Side-chain changes in an antibody Fv against a Chitinophaga protein

The target is a PAS fold-containing protein from Chitinophaga, possibly a single domain of it: MDSKELFINGGETGQMMHIYQWKNNIIGTPDTWPPHLRTCVRIMLTSVQPMFIWWGEQFIHLYNDAFIPFAGKGHPAIMGRPAAEIWPDEWGRLSPVATAAVVENAGSFIKSSYFLLKKEEDTEELSYAFSYSPIIGPDNIVDGLLCVYNNYLNPIMGHRETLEVPVVENPEDVDLSTRLGK

The starting Fv, with each chain numbered sequentially: VH: EVQLVESGGGLVQPGGSLRLSCAASGFTFDEYSFNWVRQAPGKGLEWVSYINGNGNRIYYADSVKGRFTISRDNAKNSLYLQMNSLRAEDTAVYYCARSPRYSFGSGNFDSSAYWGQGTLVTVSS VL: DIVMTQSPLSLPVTPGEPASISCRSSQSLQVMRPYYKLDWYLQKPGQSPQLLIYLGSNRASGVPDRFSGSGSGTDFTLKISRVEAEDVGVYYCMQSIRGSTFGQGTRLEIK

In silico complex, binder last:
């Protein structure tokens, strides 16, 4: 996919990524990006949902227009920066969850107010939830996370504190071809 | 300071049961995953079981599946191993081990692995 | 079901000389570039195991710099640049991608 076509119809953030000086960024220029990153960037940029990508071991932050309100005053400077530099006060809480998603190759989410740092002086505690999904390459290595805003991860229950996750014993032994959750 | 203290070991006859406990202190217990690891006299380390922080991912070694049950009580900062249908080959020192917690991207990385002193289980008639 | 194989199983070494221990896994231990879920432990006589190397090549806190880990994919090596008397014990590699599995152990002894 041509680098120009990668960012087309991606709004303000798509244009930002198109003109960004990637040669100075540790994730390299878009023509060197692997197919699974390019696909996830297209999904993110064309989505109306707030989304971001954390790419590589430094969790380089890429985001779409719908995420801009969450970035607040950090927009546009946070594009292409390591997540730990963007949210230094929140990273101790965020990083273990993100790292677990990578290591376990399984989705996870964070309920958090970690995006409050971009408000003015009148900071309100806001409850946001983002799901974190592993981005897997053809060699079965997780190279990043695709993250999606979620107002409510369990809309049927209404009682999030009582949400129970099934215990999975030896997850690698589960035969997904027969059925999950049995 | 981080402490892990195993208890509940002892002498038991084949086919018997024991319940091992590990009392933890000095850290936020529910943020960490744990393993039980055993070592038969004069032998190497053998992993037994794993449980993650909230208890929803559990692994067993093939040698103990169906006989042993790992559990945790985060309110009591305690890890348990229920051992049923014990065999002579289960004779070992059993260690409670806290897994290192990795945090990519920032160097907020707890590379410390803590092991208790172990508790001896002897299965003999 | 990941099998971990160490060699050698016994390693007599003259003090001051280098030592090298190999560990092989039955499948790749890579979780993210450049990280591998491969750790090295030392069990000194009469003690609980202690962590030396984590994520393939990172020294744990307080571990002397004469210890180093390297490797990729399925092949890993622990090196001691100059063996000291206090390094005597059994060395284990361990994977933690899915559950955990130890290698058989390598007994390092002073000649």

All structures and effects on binding here are a prediction model's best guesses, not measurements.

Problem. VH Tyr102, in CDR-H3, grazes Pro96 and Thr99 on a target helix. What happens to predicted affinity when VH Tyr102→Asn is introduced?

Solution. It falls, so the starting Fv remains the parent sequence, the best design so far and the basis for the next mutant. The model cannot place this mutant with confidence. A small polar amide may be a poor substitute for a large ring beside proline and threonine.

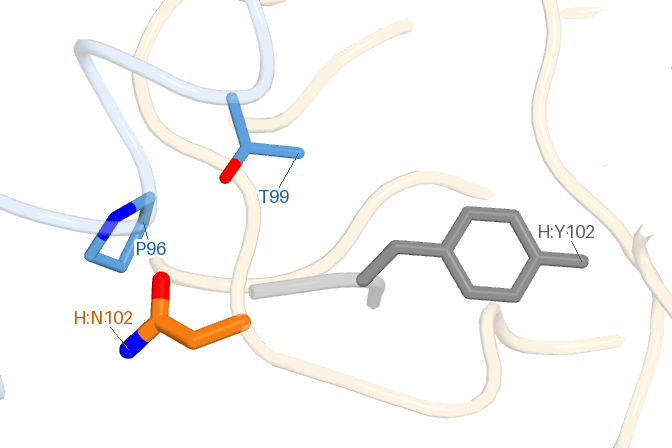
VH Tyr102→Asn laid onto the parent's pose near target Pro96 and Thr99, with the old side chain gray, the new one orange and target residues blue. Only one of the repeated predictions is pictured each time, with dashes for its possible hydrogen bonds; the text counts only contacts that most of the models share.

Problem. VL Arg33, in CDR-L1, forms salt bridges with target Asp139 and Asp143 and rests against target Ile141. Does the VL Arg33→Lys mutant enhance predicted binding?

Solution. No, binding is about the same, and the parent sequence stays. Lysine keeps the positive charge, which plausibly suits the aspartates, but the pose is too uncertain to show whether the bridges survive.

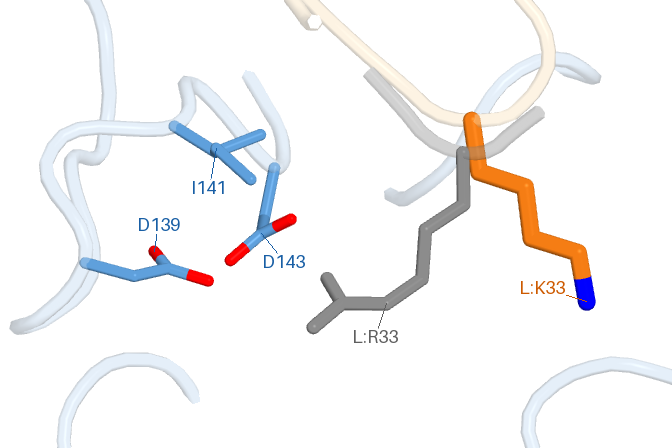
VL Arg33→Lys beside target Asp139, Ile141 and Asp143.

Problem. VH Ser106, in CDR-H3, brushes target Ala84 and Trp91, while VL Tyr35, in CDR-L1, hydrogen-bonds to target Glu57. If VH Ser106→Arg + VL Tyr35→Phe were made, would you expect a stronger or weaker binder?

Solution. Weaker, by prediction, and both changes are dropped. No reliable pose emerges. Arginine may crowd the space serine occupied, and phenylalanine lacks tyrosine's hydrogen-bonding hydroxyl, but the two effects cannot be separated.

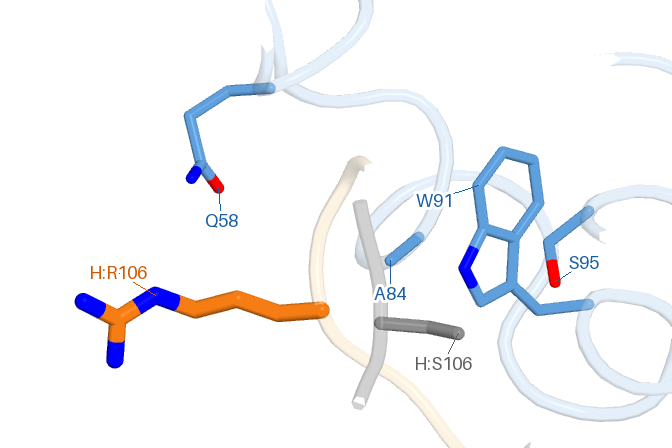
VH Ser106→Arg near target Gln58, Ala84, Trp91 and Ser95.

Problem. VL Arg98, in CDR-L3, lies against target Glu172. Can you tell whether VL Arg98→Asn improves or worsens modelled binding?

Solution. Neither; it looks neutral and is not kept. The mutant's placement is uncertain, but the result suggests that a long, positive side chain adds little here.

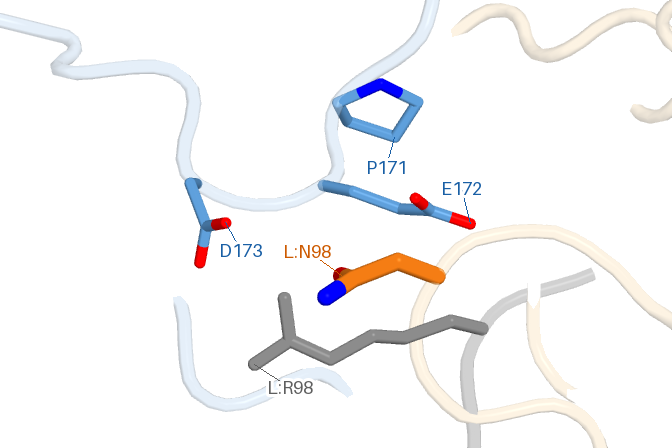
VL Arg98→Asn near target Pro171, Glu172 and Asp173.

Problem. VH Ser103, in CDR-H3, hydrogen-bonds to target Ser95, and VL Pro34, in CDR-L1, skims target Glu57. What happens to predicted affinity with VH Ser103→Ala + VL Pro34→Ser?

Solution. It rises, and this mutant becomes the parent sequence. VH Ala103 only lightly meets target Ser95 and Thr99, while VL Ser34 hydrogen-bonds to target Glu57 through both backbone and side chain. The Fv repositions, and the VL Arg33 backbone also bonds to that glutamate. VL Tyr35 loses its hydrogen bond there, and VH Tyr59 and VL Arg98 leave target Glu172. Replacing proline supplies a backbone NH, a plausible advantage beside a carboxylate, although neither change is tested alone.

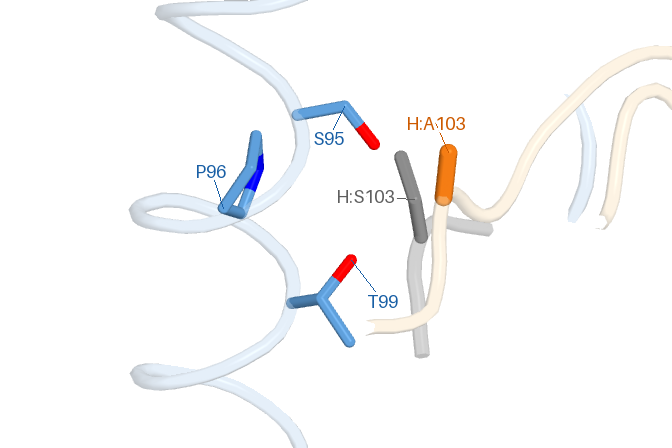
VH Ser103→Ala beside target Ser95, Pro96 and Thr99.

Problem. VL Arg98 now has no consistent partner on the target. Does VL Arg98→Asn enhance predicted binding in this setting?

Solution. No, binding is essentially unaltered, and arginine stays. The Fv moves, but asparagine finds no lasting contact either, which probably explains the indifference.

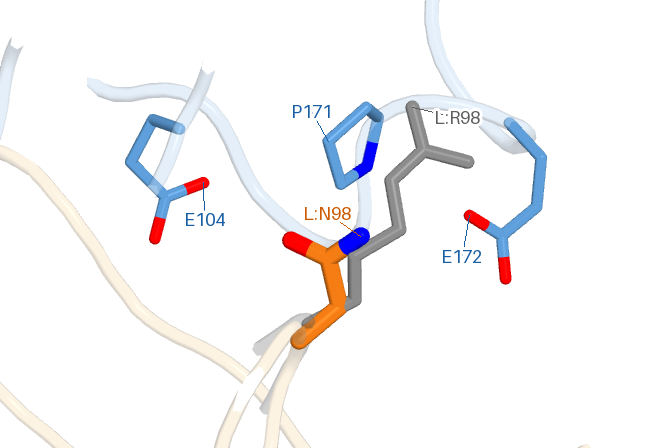
VL Arg98→Asn with target Glu104, Pro171 and Glu172.

Problem. VH Arg57, in CDR-H2, forms a salt bridge with target Glu104. Would you expect VH Arg57→Phe to give a stronger or weaker binder?

Solution. Neither; the prediction is comparable to before, and the parent sequence stands. In an adjusted pose the ring leans on target Val168. Nonpolar contact may offset the lost charge pair, or the bridge may have been worth little.

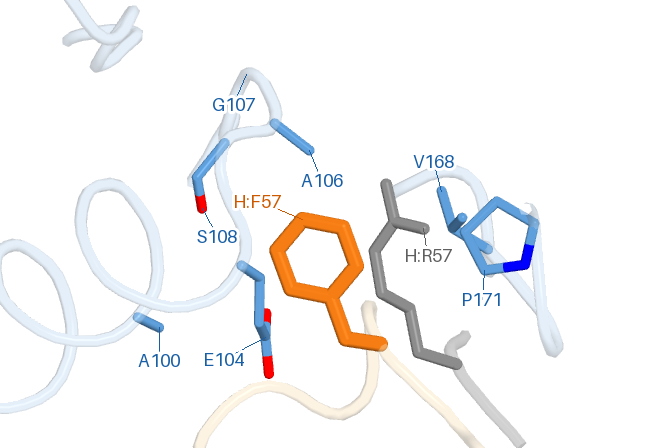
VH Arg57→Phe among target residues including Glu104, Ala106, Gly107 and Val168.

Problem. VL Arg33 still pairs with target Asp139 and Asp143 and lies along target Ile141, with its backbone bonded to target Glu57. Does VL Arg33→Leu improve or worsen modelled binding?

Solution. It worsens it greatly and is discarded. The model finds no convincing arrangement for the complex. Leucine could offer nonpolar contact but cannot pair with aspartate. Since lysine was tolerated earlier, positive charge seems to be what matters.

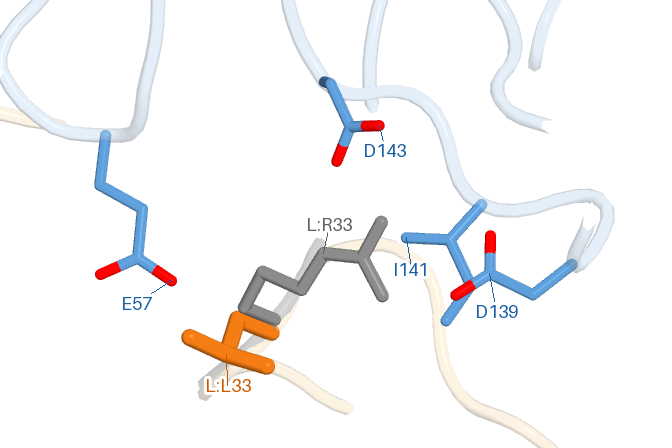
VL Arg33→Leu beside target Glu57, Asp139, Ile141 and Asp143.

Problem. VH Tyr102 now hydrogen-bonds through its backbone to target Thr99. What happens to predicted affinity when VH Tyr102→Ile is introduced?

Solution. It holds steady, and tyrosine is retained. Isoleucine just reaches target Thr99, and as the Fv resettles, VH Arg57 meets target Val168 and VL Arg98 regains target Glu172. Together with the asparagine result on the earlier parent, this suggests that nonpolar bulk matters more than the ring itself.

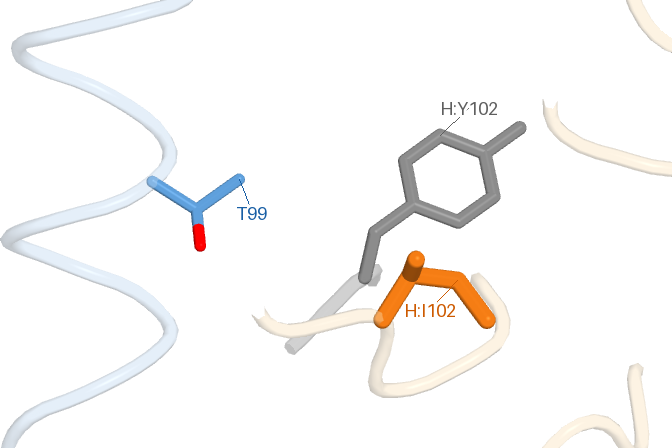
VH Tyr102→Ile next to target Thr99.

Problem. In the parent sequence, VL Arg98 has no regular contact with the target. Does the VL Arg98→Asp mutant enhance predicted binding?

Solution. No, binding is much the same, and the change is set aside. Aspartate also stays clear of the target, while a change in pose takes VL Met32 off target Asp143. Tolerance of positive, neutral and negative side chains suggests a peripheral position.

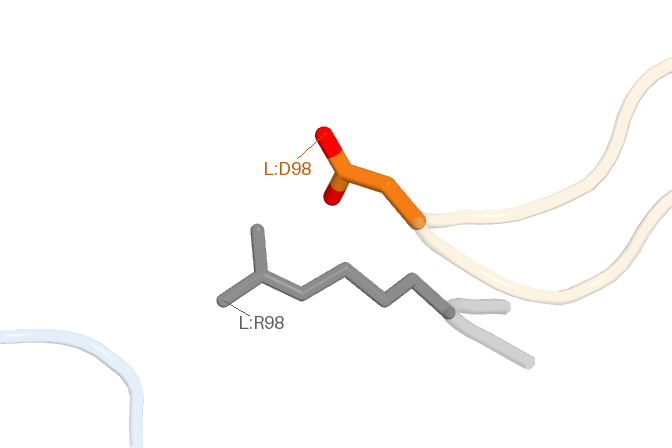
VL Arg98→Asp with the old binder laid onto the new pose and no target residue close enough to draw.

Problem. VH Phe104, in CDR-H3, nestles against target Phe59, Thr99 and Val102, and VL Tyr35 rests on target Glu57. If VH Phe104→Ile + VL Tyr35→Pro were made, would you expect a stronger or weaker binder?

Solution. Much weaker, by prediction, and neither change is kept. The mutant has no dependable pose. Isoleucine may fill the nonpolar patch less well than a flat ring, and proline may distort CDR-L1, but this pair cannot show which is responsible.

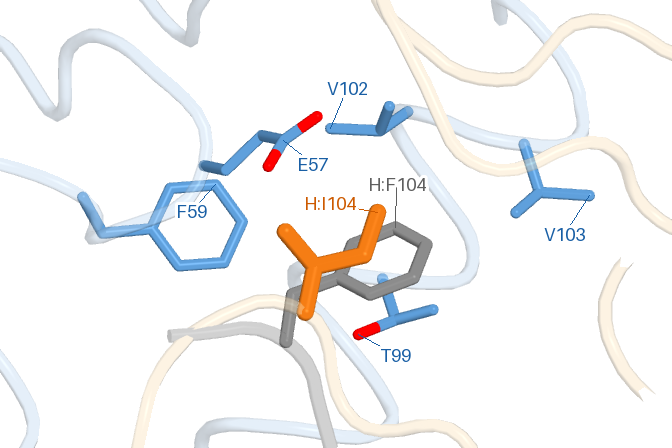
VH Phe104→Ile among target Glu57, Phe59, Thr99, Val102 and Val103.

Problem. VH Glu31, in CDR-H1, makes no persistent contact with the target. Can you tell whether VH Glu31→Asp improves or worsens modelled binding?

Solution. Neither; it looks neutral, and glutamate stays. Aspartate is likewise unengaged, though the Fv moves and VL Arg98 returns to target Glu172. Shortening an acid outside the interface presumably matters little.

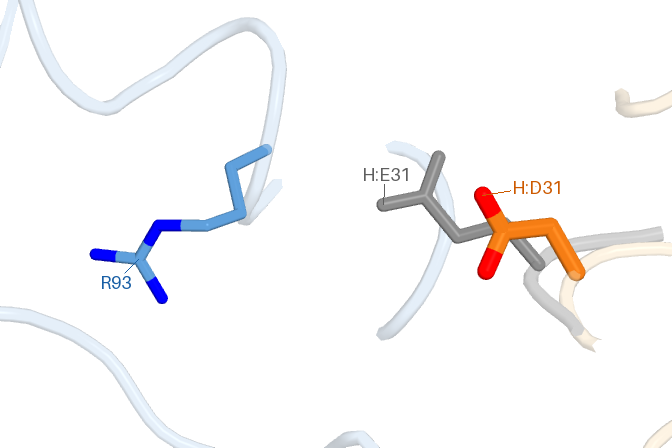
VH Glu31→Asp with target Arg93.

Problem. VH Gly105, in CDR-H3, shares a backbone-to-backbone hydrogen bond with target Glu57. What happens to predicted affinity when VH Gly105→Asn is introduced?

Solution. It rises, making this the new parent sequence. VH Asn105 lies against target Trp91 and bonds to it through its own backbone. In the altered pose the VH Phe104 backbone also bonds to that tryptophan, and VH Ala103 settles against target Ser95 and Pro96. VH Arg57 loses its bridge to target Glu104, VH Phe104 leaves target Val102, and VL Met32 leaves target Asp143. Replacing flexible glycine may seat CDR-H3 better along the helix, outweighing these losses.

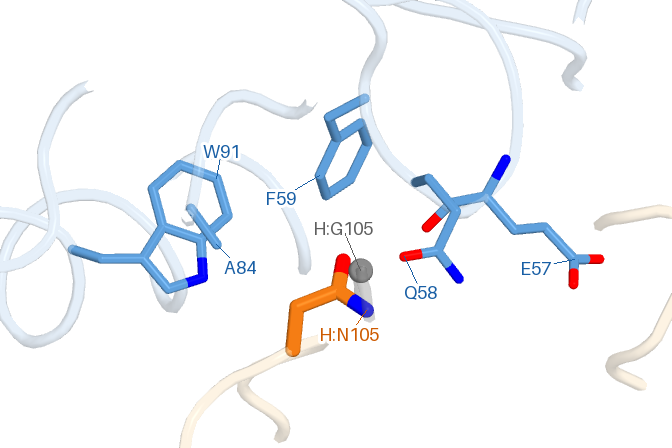
VH Gly105→Asn near target Glu57, Phe59, Ala84 and Trp91.

Problem. VH Ala103 sits against target Ser95 and Pro96. Does the VH Ala103→Leu mutant enhance predicted binding?

Solution. No, it reduces it sharply, and alanine stays. Leucine touches target Ser95 but no longer Pro96. VH Phe104 loses its backbone bond to target Ser95 and trades target Val103 for Val102, and VH Asn105 loses its bond to target Trp91. VH Tyr102 gains a backbone bond to target Thr99, apparently too little to compensate. The larger side chain probably pries the loop from its close fit against the helix.

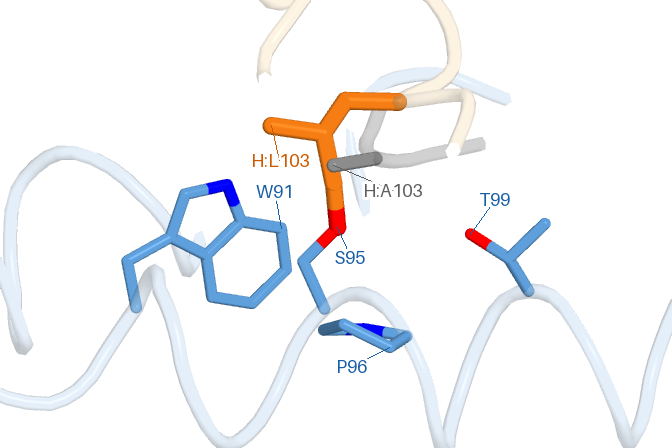
VH Ala103→Leu beside target Trp91, Ser95, Pro96 and Thr99.

Problem. VL Tyr35 lies against target Glu57. If VL Tyr35→Pro were made alone, would you expect a stronger or weaker binder?

Solution. Far weaker, by prediction, so tyrosine is retained. The complex cannot be modelled with confidence. Proline removes the ring and constrains the backbone beside VL Arg33 and Ser34, which may disrupt their hold on the glutamate. This change could account for the earlier loss with VH Phe104→Ile, leaving that isoleucine's own effect unknown.

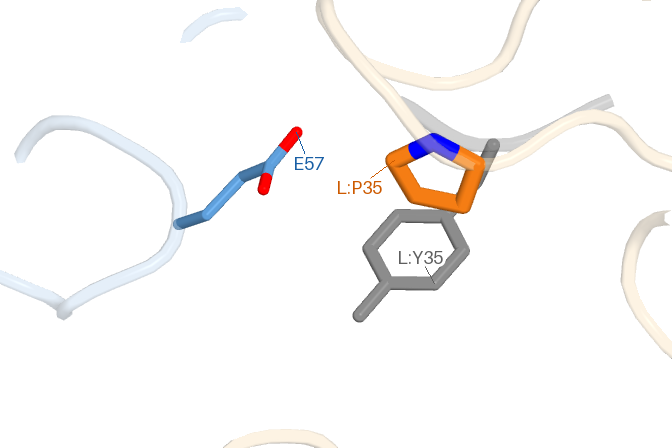
VL Tyr35→Pro next to target Glu57.

Problem. VH Ser106 lightly touches target Trp91, Gly92 and Ser95. Does VH Ser106→Val improve or worsen modelled binding?

Solution. It improves it, and the change is kept. Valine makes the same faint contacts, so these do not explain the gain. A compact, branched side chain might steady the loop or suit the neighboring tryptophan without the bulk of the arginine tried earlier.

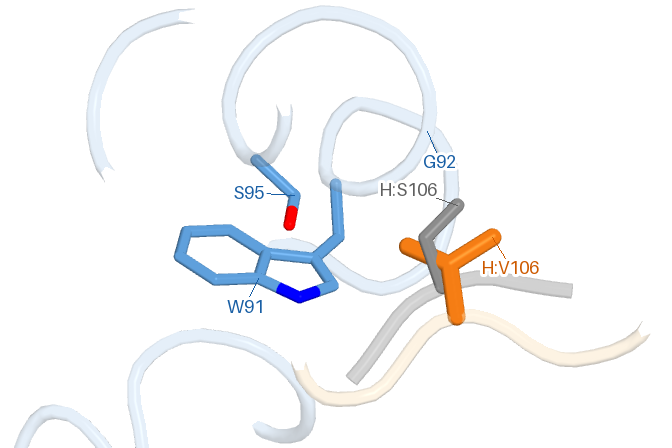
VH Ser106→Val beside target Trp91, Gly92 and Ser95.

The best design overall carries VH Ser103→Ala + VH Gly105→Asn + VH Ser106→Val + VL Pro34→Ser. It is predicted to bind far better than the starting Fv, with a confidently modelled interface.

Its sequence is: VH: EVQLVESGGGLVQPGGSLRLSCAASGFTFDEYSFNWVRQAPGKGLEWVSYINGNGNRIYYADSVKGRFTISRDNAKNSLYLQMNSLRAEDTAVYYCARSPRYAFNVGNFDSSAYWGQGTLVTVSS VL: DIVMTQSPLSLPVTPGEPASISCRSSQSLQVMRSYYKLDWYLQKPGQSPQLLIYLGSNRASGVPDRFSGSGSGTDFTLKISRVEAEDVGVYYCMQSIRGSTFGQGTRLEIK

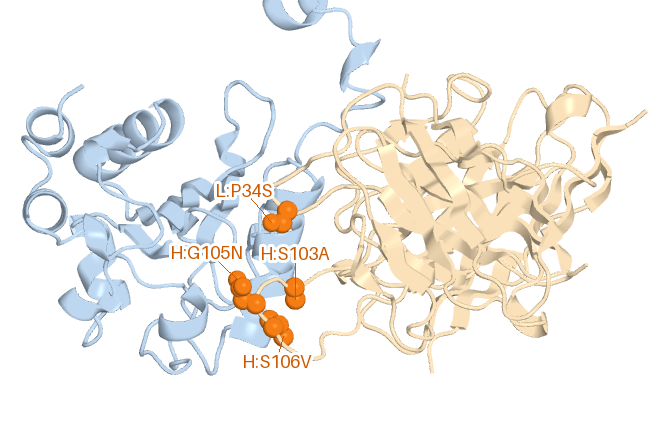
The whole final complex, with the target pale blue, the binder pale orange and side chains that differ from the start shown as orange spheres.

The predictions favor a binder whose CDR-H3 lies close along the target's helical surface from Trp91 to Val103. VH Phe104 is central, touching target Phe59, Thr99 and Val103 while its backbone bonds to target Trp91, Ser95 and Thr99. Around it, the preferences are nonpolar bulk at VH 102, a small side chain at VH 103, asparagine over glycine at VH 105 and valine over serine at VH 106. The asparagine may act through loop shape, since its own contact with target Trp91 is not evident in the final model.

In CDR-L1, the predictions favor a positive charge at VL 33 for target Asp139 and Asp143, with VL Ser34 donating hydrogen bonds to target Glu57 and VL Tyr35 resting against it. The serine's benefit is seen only together with VH Ala103. VH 31, VH 57 and VL 98 tolerate the changes tried, even though VL Arg98 ends up in a salt bridge with target Glu172. The choices to avoid, as modelled, are leucine at VH 103 or VL 33, proline at VL 35 and asparagine at VH 102.